# Mutational analysis of a nanobody designed against a Roseivirga monooxygenase family protein

The target was an antibiotic biosynthesis monooxygenase family protein from Roseivirga.

Target sequence: MSKEHIKEIVIYRIKPQRSKDFMEKGLPELRQIAKGFTGMVSHTTHQCVGQPELFIDVVEWESLHYAEEAAKQMDAKMKAGEAPNMIDTYEKTEFFNHFKIIH

Starting nanobody (VHH), numbered sequentially along the chain: QVQLVESGGGSVQAGGSLRLSCAASGSISSFNAMAWFRQAPGKGREGVAVIRNGKTEYDAVKGRFTISQDNAKNTLYLQMNSLKPEDTAMYYCAAIDYNINGDVSVLGWLYNYWGQGTQVTVSS

The two are predicted to dock like this:
Amino acid sequence: MSKEHIKEIVIYRIKPQRSKDFMEKGLPELRQIAKGFTGMVSHTTHQCVGQPELFIDVVEWESLHYAEEAAKQMDAKMKAGEAPNMIDTYEKTEFFNHFKIIH
Amino acid sequence: QVQLVESGGGSVQAGGSLRLSCAASGSISSFNAMAWFRQAPGKGREGVAVIRNGKTEYDAVKGRFTISQDNAKNTLYLQMNSLKPEDTAMYYCAAIDYNINGDVSVLGWLYNYWGQGTQVTVSS
Repeated sequence: MSKEHIKEIVIYRIKPQRSKDFMEKGLPELRQIAKGFTGMVSHTTHQCVGQPELFIDVVEWESLHYAEEAAKQMDAKMKAGEAPNMIDTYEKTEFFNHFKIIH
Repeated sequence: QVQLVESGGGSVQAGGSLRLSCAASGSISSFNAMAWFRQAPGKGREGVAVIRNGKTEYDAVKGRFTISQDNAKNTLYLQMNSLKPEDTAMYYCAAIDYNINGDVSVLGWLYNYWGQGTQVTVSS
């Protein structure tokens, strides 16, 4: 059986002047939860050079199924209060999608 | 920048009906998805109904609520029938302006446009 690894791109904004709180408190919560998801190959988080409240996460998954299940599980864990500092600092998602790796 | 404004909330007795409206300042046909979410006191925000490509893709309340859109009026609707006290909540209109697949379209954190909400109160 062939398995297509998937790149997940999340572009998101943190509330004005809250990027330090996010990086110090919220991001550790987010990344600790993400470590527990089945099928994650890698997860990197990047801050925009010129816009300190703009971030991108690049996640590689073993399949689209794992990526979509993780998105649902993350939503459930946030609703359960497992990432309070991340929620407090998060403003909005600007982009979310999945891409085949073709090179 | 598109703005979403909800209206039509209010107080109603159990068993009653309300229709919520969400007016958009721009064309709603350009959104990949639109939805209604709700938040009861002390609870997390939850998805109620999602519409994509003119089709309902999610319905949390087993057919009691109907989501629809009127592209000519740039308006999203939620028809709420057989209302129950547990439907008491602030109701929010939301939209996604980027392309997304339907399997995750119920996840609220993906929505990047939100109205300010309209209160629905259902008394027993």

All structures and binding changes were computational predictions rather than measurements.

## I100V+G108E

With I100V+G108E in CDR3, the binder was predicted to hold the target more firmly than the starting design. Gly108 had only grazed target Asp75, whereas Glu108 formed a salt bridge with target Lys79. Ile100 had brushed target Phe96 and Asn97, and Val100 made no steady contact. Binder Asn112 also gained a hydrogen bond to the backbone of target Thr93. The salt bridge was a plausible contributor, although neither mutation was isolated. This variant became the current lead.

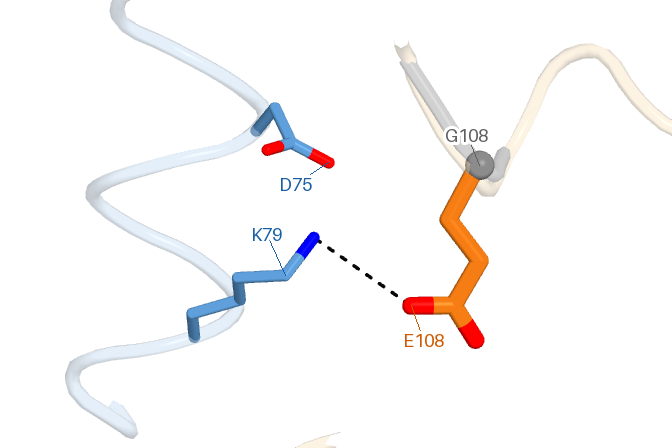
G108E beside target Asp75 and Lys79, with the old side chain in gray, the new one in orange and target residues in blue. In every panel, a dashed line is a polar contact in that particular model; some don't hold up in repeat predictions, and the text doesn't count them.

## W109F

The W109F variant was predicted to bind about as tightly as the current lead. Trp109 had rested against target Asp75, Met78 and Phe96. Phe109 lay against target Ala71 and Phe96 and kept the backbone hydrogen bond to Thr93, suggesting that a smaller aromatic ring could serve here. Trp109 was retained.

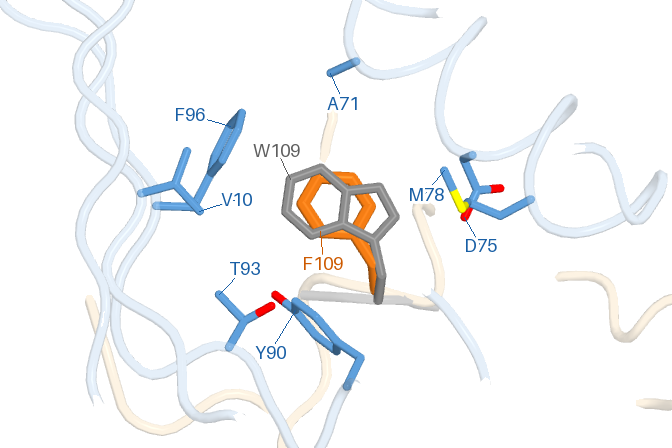
W109F with target Val10, Ala71, Asp75, Met78, Tyr90, Thr93 and Phe96.

## L107I

In the model, L107I performed better than the current lead. Ile107 kept leucine's contacts with Ala71 and Lys72 on the target helix but left Asp75. Binder Asp103 moved from the like-charged target Glu68 toward Lys72, binder Val100 met target Phe96, and the binder's Glu108 backbone hydrogen-bonded to target Asp75. Although binder Asn101 and Val104 lost contact with target Glu68, the β-branched side chain may have seated the loop more favorably. L107I was carried forward with I100V+G108E.

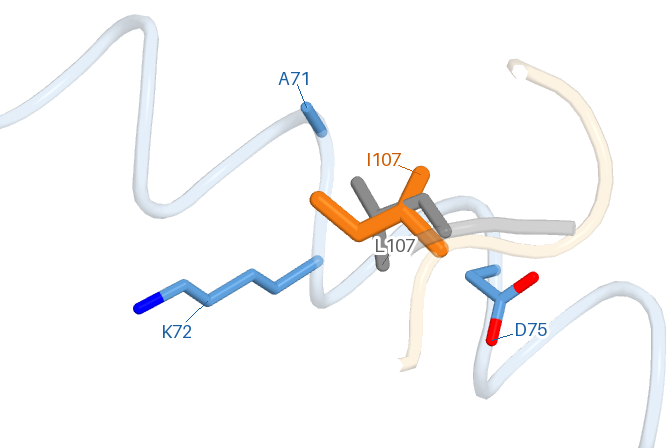
L107I with target Ala71, Lys72 and Asp75.

## E108K

Predicted affinity after E108K was greatly reduced. Lys108 kept the backbone hydrogen bond to target Asp75 but lost the salt bridge to Lys79, and binder Asp103 no longer rested against target Lys72. Charge reversal probably removed a useful attraction, and the mutation was dropped.

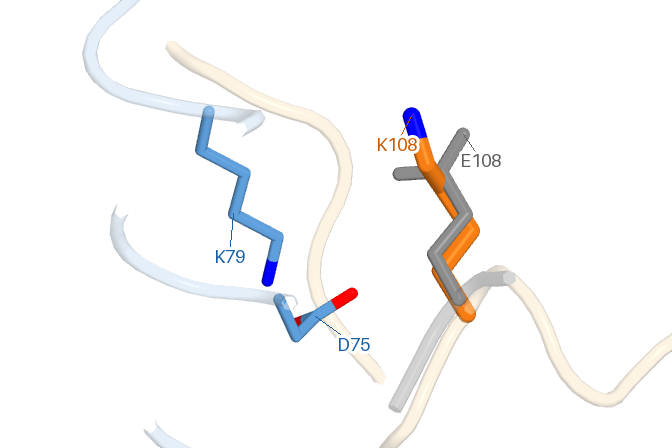
E108K with target Asp75 and Lys79.

## I107L+E108G

The modelled interaction of I107L+E108G lost strength against the current lead. Both positions reverted to their starting residues: Leu107 again reached target Asp75, and Gly108 could not bridge to target Lys79. Binder Asp103 also returned toward target Glu68. The result agreed with the earlier gains without separating them, and the current lead stood.

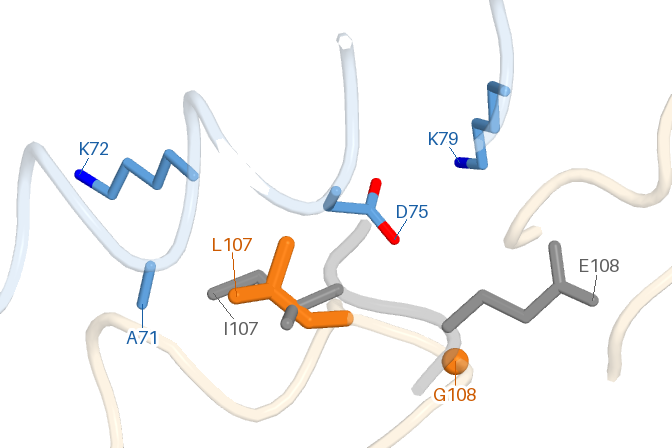
I107L+E108G with target Ala71, Lys72, Asp75 and Lys79.

## Y98L+N101R

With Y98L+N101R, the binder was expected to hold the target far less firmly. Tyr98 had lain along the target strand from Thr93 to Phe96, whereas Leu98 reached only Thr93 and Glu94. Arg101 traded a hydrogen bond to target Asn97 for contact with Leu64 and a salt bridge with Glu68. The new charge pair apparently could not offset the lost strand contacts, and neither mutation was kept.

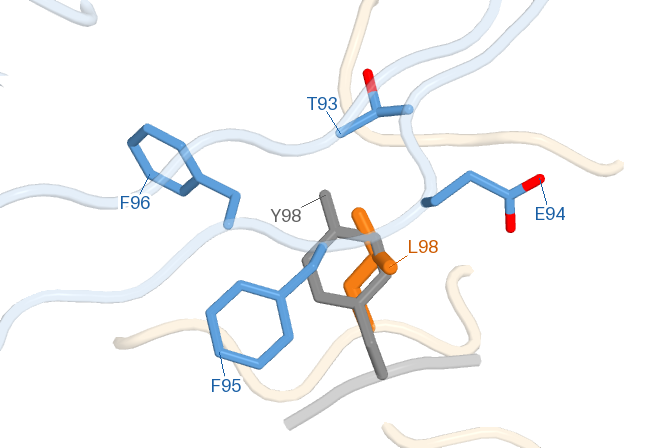
Y98L with target Thr93, Glu94, Phe95 and Phe96.

## G102S+L110Y

The G102S+L110Y variant was predicted to perform far worse than the current lead. Gly102 had skimmed target Glu68, while Ser102 had no steady partner. Tyr110 still met target Phe96, as leucine had, but binder Val100 lost that contact and binder Glu108 lost its backbone bond to target Asp75. Either the bulkier ring or the loss of glycine's flexibility could have distorted the loop. The pair was discarded.

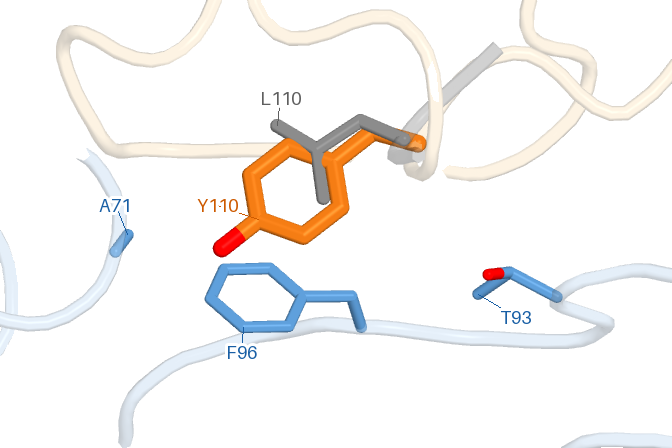
L110Y with target Ala71, Thr93 and Phe96.

## E108F

Computed affinity after E108F fell sharply. Phe108 leaned against target Lys79 but could not pair with its charge, and the backbone bond to target Asp75 disappeared. Nonpolar contact seemed a poor substitute for the salt bridge, so Glu108 stayed.

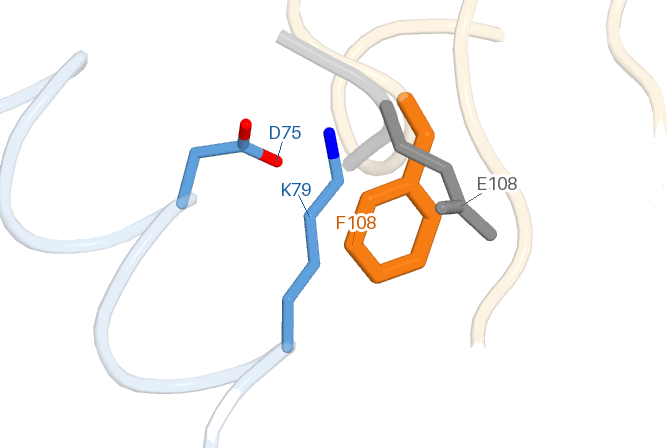
E108F with target Asp75 and Lys79.

## V100L+E108R

The predicted interaction of V100L+E108R was weaker than that of the current lead. Leu100 preserved valine's contact with target Phe96. Arg108 formed a salt bridge with target Asp75 but lay against the positive Lys79, which may have offset the benefit. Neither mutation was adopted.

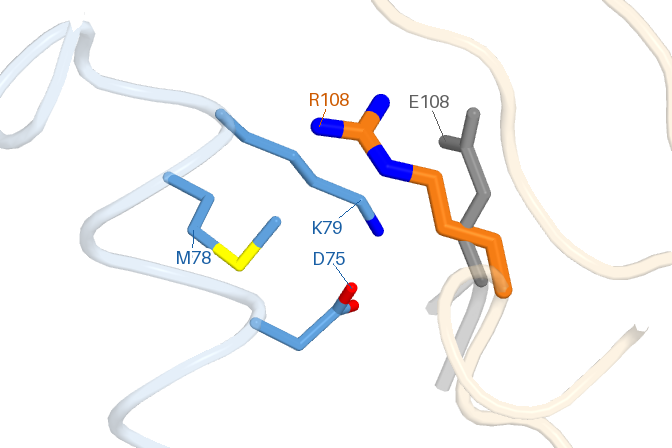
E108R with target Asp75, Met78 and Lys79.

## W109S+N112R

With W109S+N112R, the modelled binder held the target far less firmly. The variant could not be placed reliably, so its contacts were unknown. Trp109 had spanned the target's helix and strand, and Asn112 had touched target Lys92 and bonded to the Thr93 backbone. Losing either might have unsettled the interface, and both were retained.

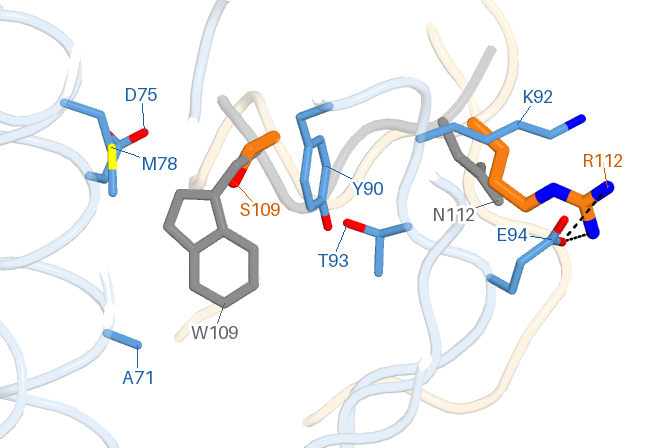
W109S+N112R with target Ala71, Asp75, Met78, Tyr90, Lys92, Thr93 and Glu94.

## Y98R

The Y98R variant was predicted to bind much less tightly than the current lead. No trustworthy binding geometry emerged. Despite the nearby target Glu94, a flexible cation presumably could not replace the flat tyrosine ring along the strand, and the mutation was rejected.

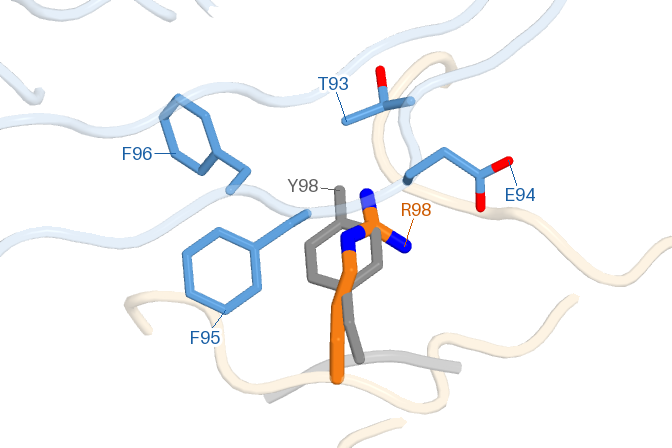
Y98R with target Thr93, Glu94, Phe95 and Phe96.

## N101S+L110I

In the model, N101S+L110I performed on par with the current lead. Ser101 hydrogen-bonded to target Asn97, as asparagine had, and added a backbone bond to it. Ile110 took over leucine's contact with target Phe96. These conservative mutations appeared to preserve both roles, and the current lead was unchanged.

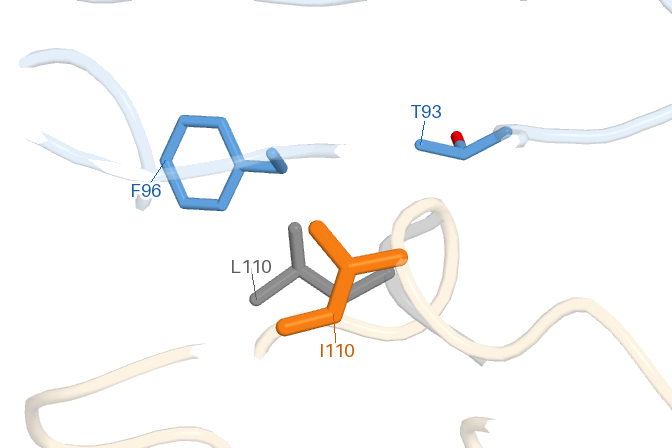
L110I with target Thr93 and Phe96.

## Y98Q+D103Q

Predicted affinity after Y98Q+D103Q was much lower. Gln98 bonded to the backbone of target Thr93 and touched Glu94 but no longer covered Phe95 or Phe96. Gln103 gave up the salt bridge with target Lys72 and settled against Glu68. Either loss could have mattered, and new strand contacts from binder Asn99 did not compensate. The variant was set aside.

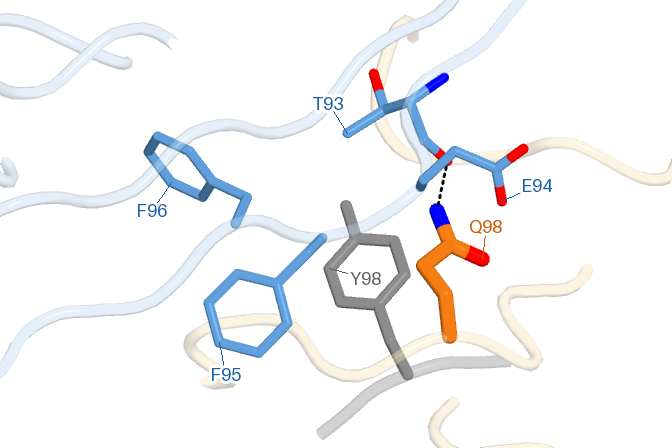
Y98Q with target Thr93, Glu94, Phe95 and Phe96.

## Y98L

The computed interaction of Y98L alone lost strength against the current lead. Leu98 again fell short of target Phe95 and Phe96, supporting a role for the aromatic ring. The penalty was milder than for Y98L+N101R, implying that N101R had added a cost in that pairing. Tyr98 was kept.

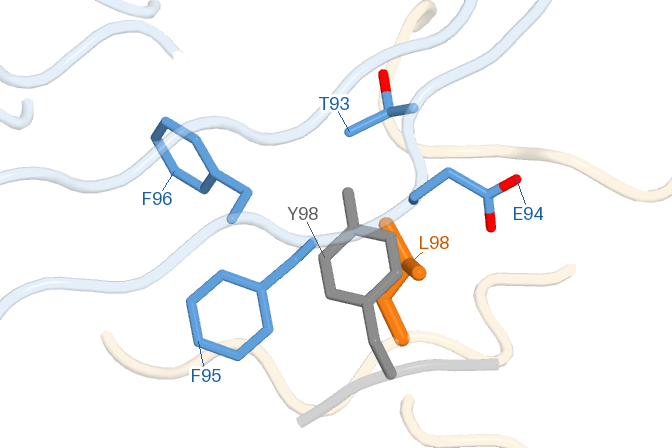
Y98L beside target Thr93, Glu94, Phe95 and Phe96.

## V106R+I107D

With V106R+I107D, the binder was predicted to hold the target much less firmly. Arg106, like valine, made only marginal contact with target Asp75 and Lys79. Asp107 lost isoleucine's fit against target Ala71 and Lys72 and placed a negative charge near Asp75, while binder Asp103 lost its salt bridge. Repulsion and poorer packing were plausible causes, though the mutations were not separated. Neither was kept.

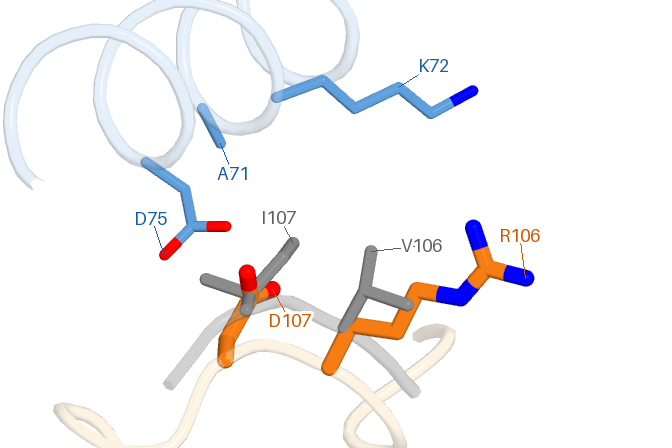
V106R+I107D with target Ala71, Lys72 and Asp75.

## N112W

The N112W variant was expected to bind far less tightly than the current lead. Trp112 touched target Glu91 and Lys92 but lacked asparagine's hydrogen bond to the Thr93 backbone, and binder Tyr98 slipped off target Phe96. A small polar group seemed better suited to this strand, so Asn112 remained.

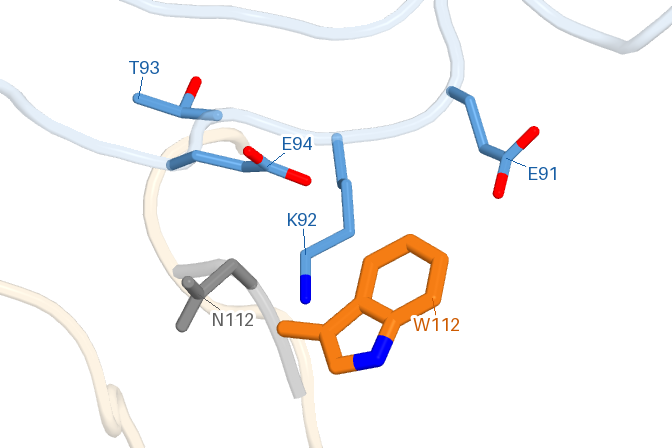
N112W with target Glu91, Lys92, Thr93 and Glu94.

## W109N

In the prediction, W109N performed far worse than the current lead. Asn109 kept the backbone bond to target Thr93 but lost tryptophan's contacts with Ala71, Asp75, Met78 and Phe96. Since phenylalanine had been tolerated in an earlier lead, the missing aromatic bulk was the likely cause. The mutation was dropped.

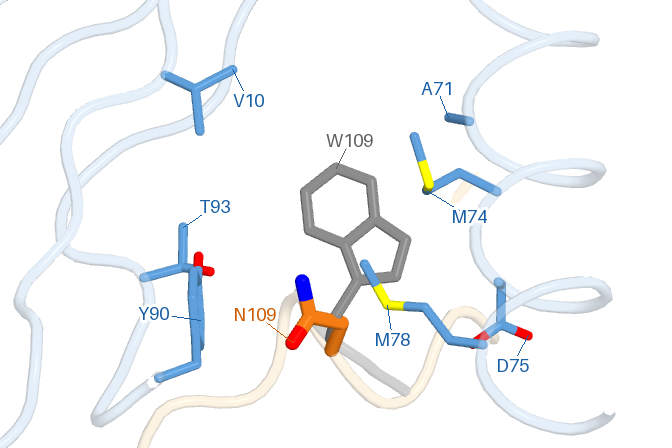
W109N with target Val10, Ala71, Met74, Asp75, Met78, Tyr90 and Thr93.

## E108Q+L110D

Computed affinity after E108Q+L110D was greatly reduced. The model found no dependable placement for this variant. Gln108 removed the charge that had paired with target Lys79, and Asp110 introduced one where leucine had met target Phe96. Either could have been responsible, and the current lead stood.

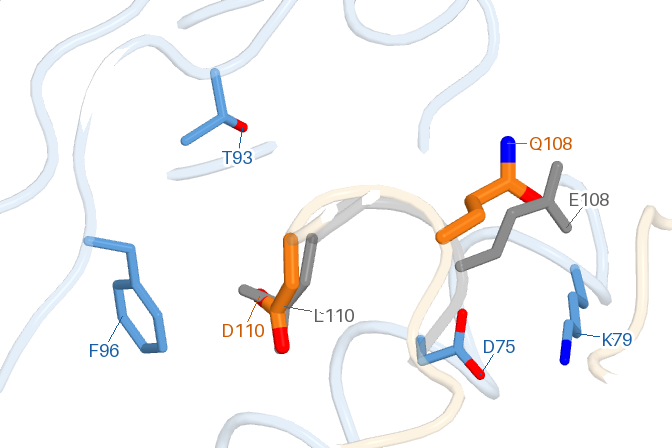
E108Q+L110D with target Asp75, Lys79, Thr93 and Phe96.

## N99D+V106D

The predicted interaction of N99D+V106D gained strength over the current lead. Asp99 kept asparagine's backbone bond to target Asn97. Where valine had scarcely reached the target, Asp106 formed a salt bridge with target Lys79, despite lying near the like-charged Asp75. Binder Glu108 no longer bridged to that lysine, while the backbone of binder framework residue Arg45 gained a hydrogen bond to it. This rearrangement may have produced the gain, but neither mutation was tested alone. Both were carried forward.

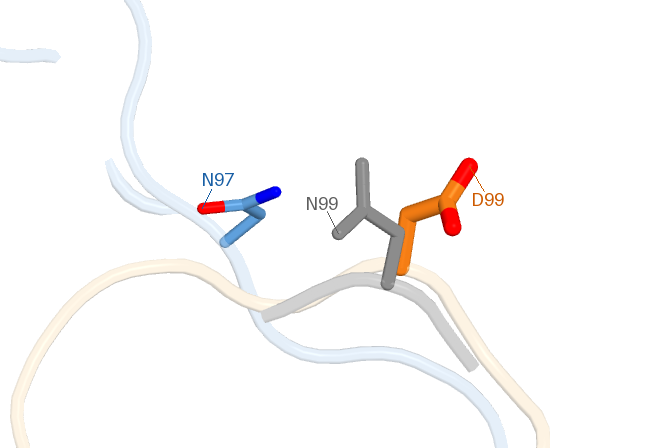
N99D with target Asn97.

## Final design: N99D+I100V+V106D+L107I+G108E

This combination was the best overall, with a confidently modelled interface and far stronger predicted binding than the starting nanobody.

Final sequence: QVQLVESGGGSVQAGGSLRLSCAASGSISSFNAMAWFRQAPGKGREGVAVIRNGKTEYDAVKGRFTISQDNAKNTLYLQMNSLKPEDTAMYYCAAIDYDVNGDVSDIEWLYNYWGQGTQVTVSS

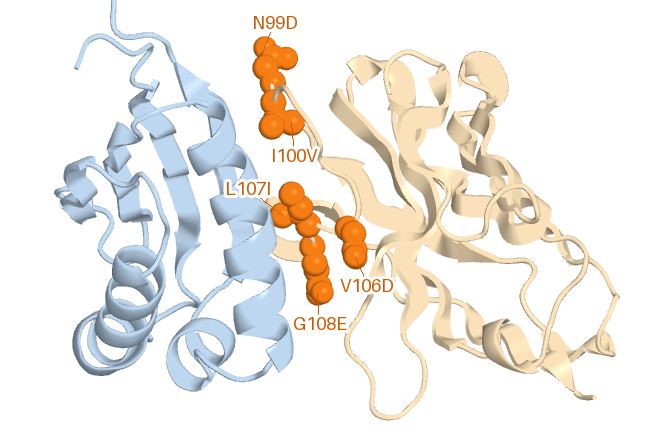
The final complex, with the target in pale blue, the binder in pale orange and side chains that differ from the start as orange spheres.

The predictions favored a CDR3 that joined the target strand at Lys92–Asn97 to the helix at Ala71–Lys79. Aromatic residues at binder positions 98 and 109 appeared to anchor it, with tyrosine along the strand and tryptophan or phenylalanine between strand and helix. Aliphatic side chains suited positions 100 and 110 against target Phe96, and isoleucine was preferred to leucine at 107. Small hydrogen-bonding residues suited binder positions 101 (asparagine or serine) and 112 (asparagine). Facing the helix, acidic binder residues were favored, with Asp103 at target Lys72 and Asp106 or Glu108 pairing with target Lys79.

Single mutations argued against leucine or arginine at binder position 98, lysine or phenylalanine at 108, a small polar residue at 109 and a bulky ring at 112. Paired mutations suggested, less certainly, avoiding arginine at 101 and negative charge at 107 or 110. A new salt bridge did not by itself ensure better predicted binding, and the variants that improved kept their aromatic anchors in place.